A minibinder for the chloroplast ATP synthase delta subunit

The surface we are looking at is mostly helical, a patch of hydrophobic side chains bordered by charged and polar ones. It belongs to our target, the delta subunit of chloroplastic ATP synthase from Oryzinae, the rice group, and a 66-residue minibinder covers it. Every structure and every change in binding here is a computer model's assessment of a predicted interface, not a measurement.

The target sequence: MATLRLTSGYATALSEVASENGTLEATVSDLEKLEKIFAEESIAEFFDNPTVPRDEKGQLIDEIAKSSELQPHIINFLNVVVDNGRAGLMTQIVREFENAYNTLTGTEVATVTSVVQLESQDLSQIAQQVQNLTGAKNVRIKTRIDPELIAGFTIQYGRDGSSLIDMSVRKQIEEIASEFEMPAVTLDA

The starting binder: MSESFFGSSSERIEEIKKRVERFYKKTKSPTTVLAFAMILLILMGIDDPDEDYEEIKRRLEELERQ

Predicted complex (target, then binder):
Amino acid sequence: MATLRLTSGYATALSEVASENGTLEATVSDLEKLEKIFAEESIAEFFDNPTVPRDEKGQLIDEIAKSSELQPHIINFLNVVVDNGRAGLMTQIVREFENAYNTLTGTEVATVTSVVQLESQDLSQIAQQVQNLTGAKNVRIKTRIDPELIAGFTIQYGRDGSSLIDMSVRKQIEEIASEFEMPAVTLDA
Amino acid sequence: MSESFFGSSSERIEEIKKRVERFYKKTKSPTTVLAFAMILLILMGIDDPDEDYEEIKRRLEELERQ
């Protein structure tokens, strides 16, 4: 409970600063880099370890900022999180920022899980369907491959994590089955 | 095939080792340097970083004994 409100506070403040500076896209890019770094548990543990001197933490922050070419407000954010011993919350803070960013921009995120990689044409059609269903201004598609999936692909969207099996998946299966029953020699088109 | 166009992973790993050694000379803290090494392996997209990380760790342990 308290942890969730704390991360939302960080994410909201950061989204407001990025919006005022006109740096929302650069901020998203930098936070994705930090998410990858801090997903490694040993990195978060290093920064939250009180036996590590602060000047060593600062030297590492400087090297991260240089290597990733981080925006100045992201460098300040990173220092604040580390100074408060909240490095273990970094991935949650980034996810809360993405949620705030998506709300601000009217972006719906749709996760498409499929057995095989879908072509860009299929992904565009899925994005259009999600936009029509949700009324969102923008749709961002995230793809995932799951070879154990039986139905071909699934689409998950919305904040409640509702699952949608698209009717076009059904139609694709039905079209393939119907082509297997047609003799090849009878189609001379 | 397009990945080899921008340089081999062996060349990226050697660059990481050089940057790690430079940072070690500056900070003299093996814990901090190992954190930096893992961060560079992640950022430079090394496919299997555990082997390279352990090699760097062994080299730092040798430097500590000197």

The hydrophobic patch consists of target I37, I43, F46, L60 and I64, with E40, E56, Q59 and E63 around it. The binder lays its third helix across the patch, while its second helix contributes F23 and R19. Each round edits the best design so far, which we call the baseline.

Round 1. We begin with S4E, I39V and D47E, and the design ranks about the same. Binder positions 4 and 47 have no steady target contact before or after. In helix 3, I39 touches target I37, I43, L60 and I64; valine, one carbon smaller, keeps all but L60. Binder F23 also loses L60, and binder K26 comes near the like-charged target K66. We keep the starting baseline.

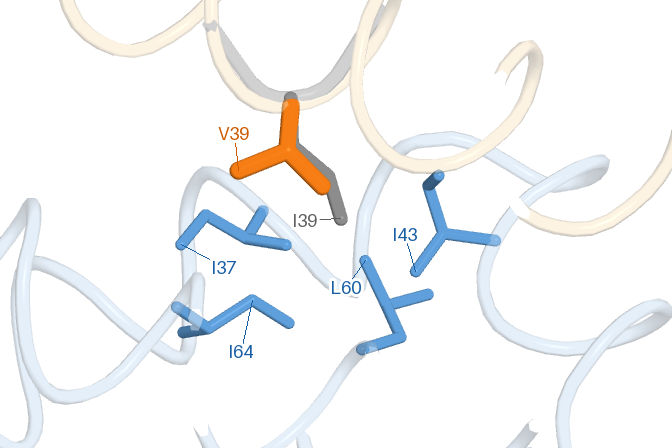
Binder edit I39V with target I37, I43, L60 and I64; in the close-ups, the old side chain is gray, the new one orange and the target's residues blue. Dashes in these pictures mark polar contacts in a single prediction; the description keeps to bonds found in a majority of the models.

Round 2. With T31D and I39Y, the modelled interface deteriorates sharply. The model cannot place this binder reliably, so we can reason only from the old contacts. Aspartate puts a charge where T31 rests against target F46, and tyrosine may be too bulky for the space I39 fills. Either could be responsible.

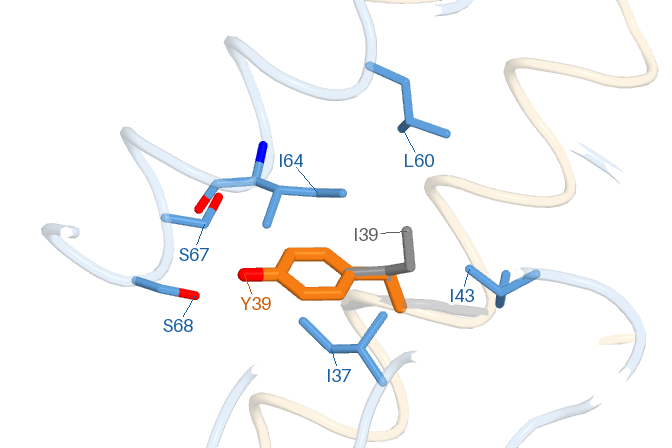
Binder I39Y, overlaid on the earlier design's pose, with target I37, I43, L60, I64, S67 and S68.

Round 3. L43F, on its own, ranks worse. The binder's leucine, late in helix 3, sits against target I37, and with phenylalanine the docking becomes uncertain. Both are hydrophobic, so shape probably matters here.

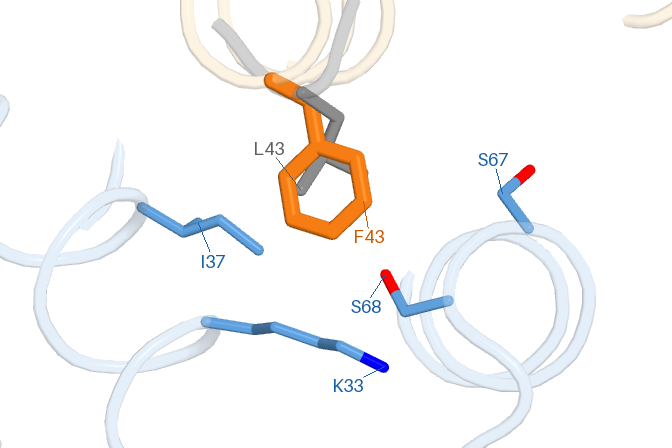
Binder L43F beside target K33, I37, S67 and S68.

Round 4. Next is F23R, which is expected to be a much weaker binder. The binder's ring lies against target Q59, L60 and E63. Arginine could in principle pair with that glutamate, but no dependable arrangement emerges, suggesting that the broad nonpolar face is worth more than a charge.

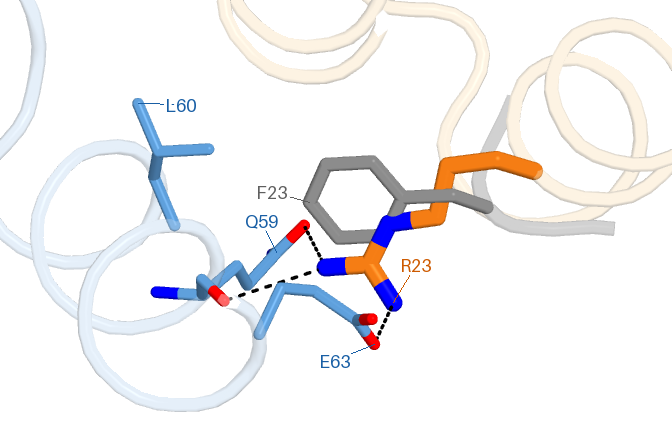
Binder F23R with target Q59, L60 and E63.

Round 5. F36S, L40A and I42V together rank far worse. All three shrink side chains on binder helix 3: F36 covers target L60 and E63, L40 grazes target S67, and I42 meets target K36 and E40. The complex is now poorly defined, plausibly because so much hydrophobic surface is gone, though we cannot apportion the loss.

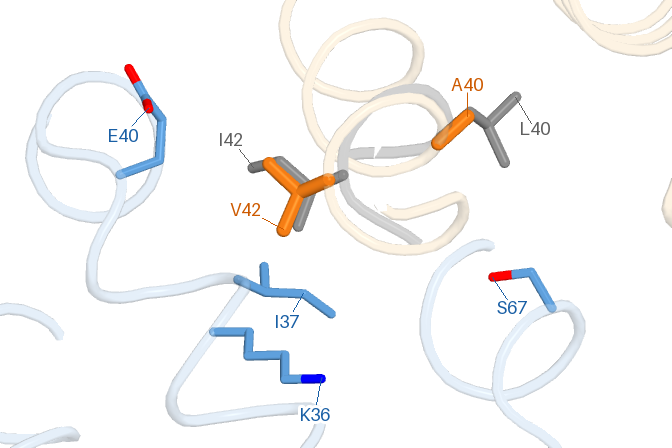
Binder I42V and L40A near target K36, I37, E40 and S67.

Round 6. Under L43R, the modelled interface deteriorates. The leucine's partner, target I37, offers nothing to a positive charge, and no trustworthy placement is found. Together with round 3, this suggests a preference for a medium-sized aliphatic side chain.

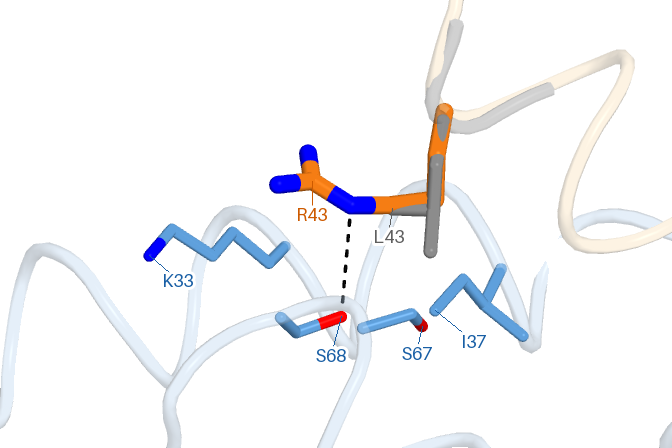
Binder L43R with target K33, I37, S67 and S68.

Round 7. Combine K26Q, T31D and F36R, and the design ranks far worse. Binder K26 only brushes target E63, but the other two edits put charges where the binder touches target F46 and L60. Burying charge is costly, which may explain why the model settles on no clear complex.

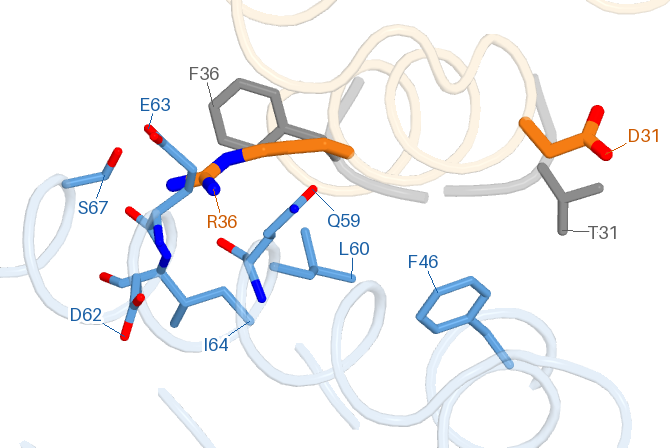
Binder F36R and T31D, superimposed on the earlier design's pose, with target F46, Q59, L60, D62, E63, I64 and S67.

Round 8. T32G gives what is expected to be a weaker binder. Near the start of helix 3, this threonine both leans on target F46 and hydrogen-bonds to target E56. Glycine has no side chain for either job and tends to loosen helices, so the uncertain docking has several possible causes.

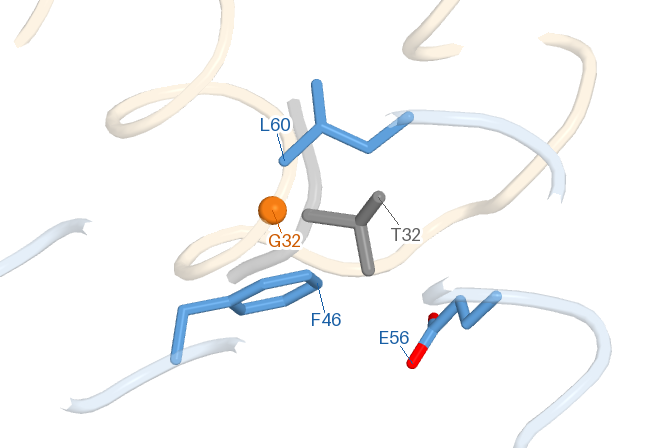
Binder T32G facing target F46, E56 and L60.

Round 9. For T27Y, A35L and L43S, the ranking is far worse. Binder T27 skims target Q59, A35 sits against target F46, and L43 against target I37. We have no reliable new contacts to inspect. The two larger residues may crowd the interface, while serine likely gives up hydrophobic cover.

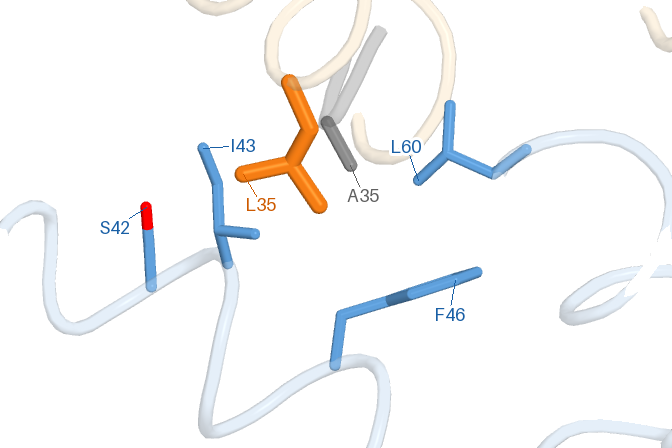
Binder A35L among target S42, I43, F46 and L60.

Round 10. Now F23M, F36N and L43Q: the modelled interface deteriorates badly. Both binder rings that cover target L60 disappear, and a polar amide replaces the leucine beside target I37. The model loses its grip on the arrangement, consistent with a need for nonpolar packing across the patch.

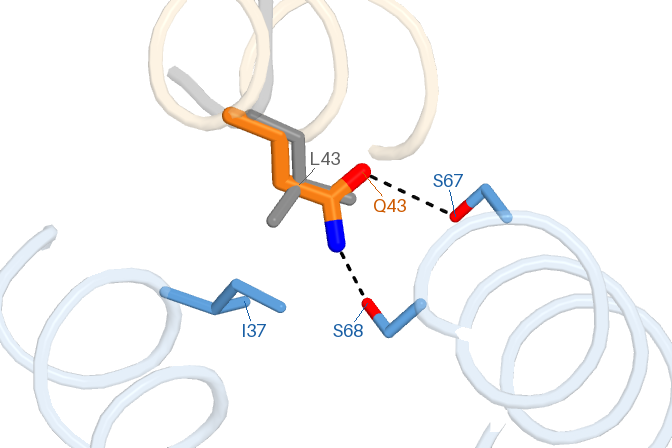
Binder L43Q next to target I37, S67 and S68.

Round 11. The pair K26M and S29N ranks worse. Binder S29, in the loop before helix 3, hydrogen-bonds to target E56, and K26 lies by target E63. Asparagine may have the wrong reach, and methionine removes a complementary charge, but the predicted complex is too doubtful to tell us which matters.

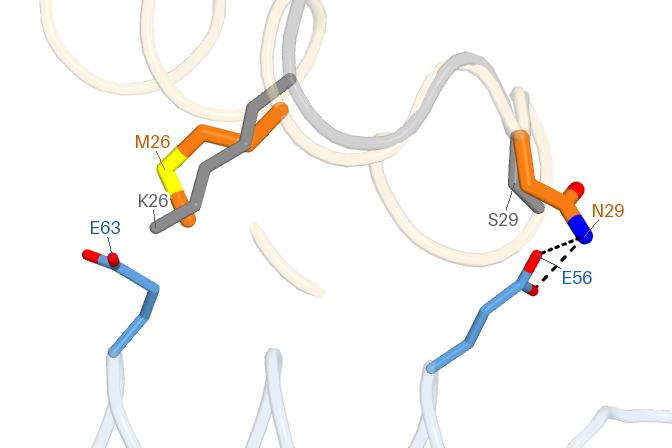
Binder S29N and K26M with target E56 and E63.

Round 12. M44F is expected to be a much stronger binder. Yet neither residue at this helix 3 position makes steady contact with the target. Elsewhere, binder R19 loses its hydrogen bond to target S67, and binder K26 approaches the like-charged target K66. These contacts do not explain the gain; perhaps the ring steadies the binder's own fold. This becomes the baseline.

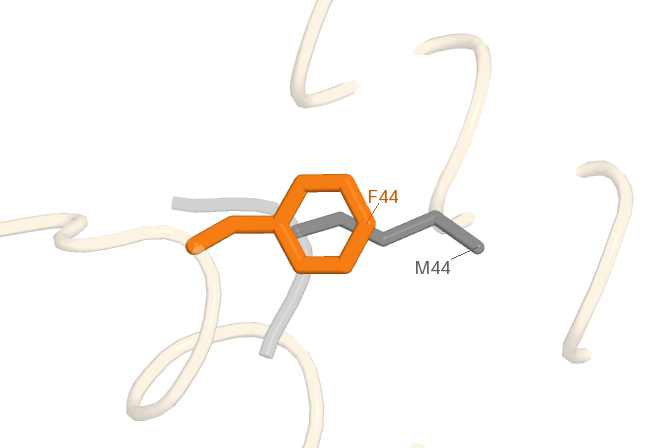
Binder M44F, with no target residue close enough to be drawn.

Round 13. Add E14K and M38R, and the modelled interface improves. Binder position 14, in helix 2, stays clear of the target. At binder position 38, methionine touches target I43; arginine keeps that contact and also reaches target E40. Its long stem and positive tip plausibly suit this boundary between hydrophobic and acidic surface, although no salt bridge is seen and E14K may contribute. Both edits join the baseline.

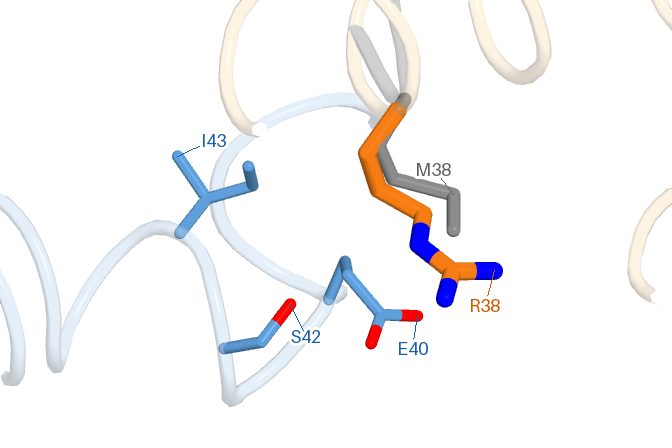
Binder M38R alongside target E40, S42 and I43.

Round 14. L43P ranks far worse. Proline removes the leucine that meets target I37 and lacks the backbone hydrogen a helix needs. A distorted end to binder helix 3 could explain why no convincing complex forms in the model.

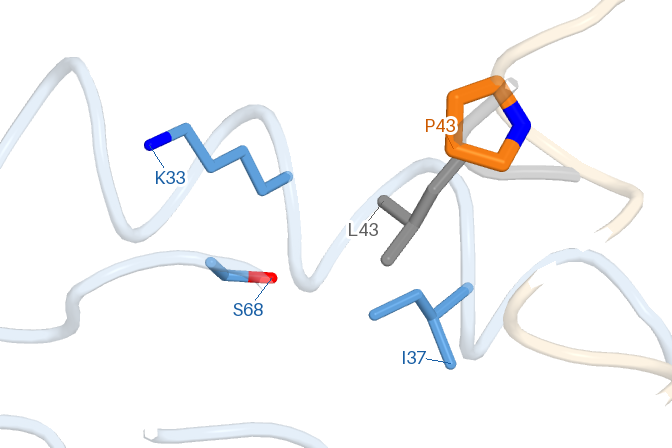
Binder L43P, laid onto the earlier design's pose, with target K33, I37 and S68.

Round 15. With F23M, I39F and L40V, we expect a much weaker binder. All remain hydrophobic, yet the placement is unreliable. The binder loses a ring beside target L60, shortens its reach toward target S67, and gains a ring amid the target's isoleucines. As in round 2, crowding at binder position 39 is a suspect, but it is not isolated.

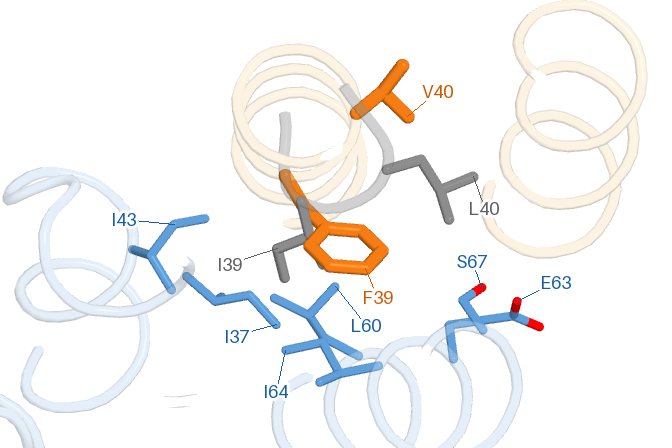
Binder I39F and L40V with target I37, I43, L60, E63, I64 and S67.

Round 16. T27V, T31R and I39V yield a design that ranks better. Binder V27 now rests on target Q59, which threonine only skimmed. R31 trades threonine's contact with target F46 for a salt bridge to target E56, hydrogen bonds to target T51, including its backbone, and packing against target V52. Binder V39 and F23 both lose target L60, as in round 1. The arginine's network is an appealing explanation, but the three edits share the credit, and all are kept.

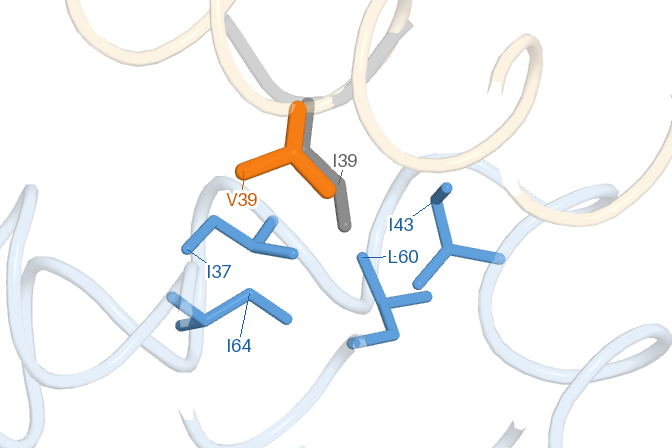
Binder I39V with target I37, I43, L60 and I64.

This last baseline is the best design overall. It carries E14K, T27V, T31R, M38R, I39V and M44F, ranks far better than the start, and has a confidently predicted interface.

Its sequence: MSESFFGSSSERIKEIKKRVERFYKKVKSPRTVLAFARVLLILFGIDDPDEDYEEIKRRLEELERQ

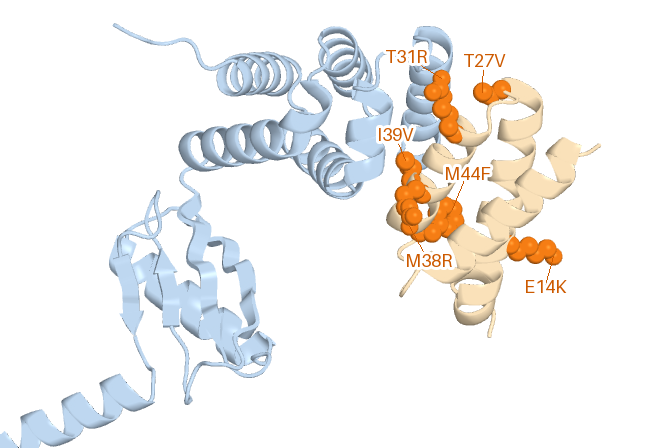
The whole final complex, target pale blue and binder pale orange, with side chains that differ from the start as orange spheres.

So what does this target want? The predictions favor a closely fitted hydrophobic center. On the binder, that means phenylalanines at 23 and 36 over target Q59, L60 and E63, a small A35 against target F46, valine or isoleucine at 39, and I42 and L43 against target I37. They also favor F44, for reasons the contacts leave open.

Around the edge, the favored design answers the target's acids: binder S29, T32 and R31 converge on target E56, binder R38 lies by target E40, and binder K26 forms a salt bridge with target E63.

The predictions argue against arginine at binder position 23, glycine at 32, and aromatic, positively charged or helix-breaking replacements for L43. Less certainly, because these were tried only in combination, they discourage aromatics at 39, polar residues at 36 and aspartate at 31.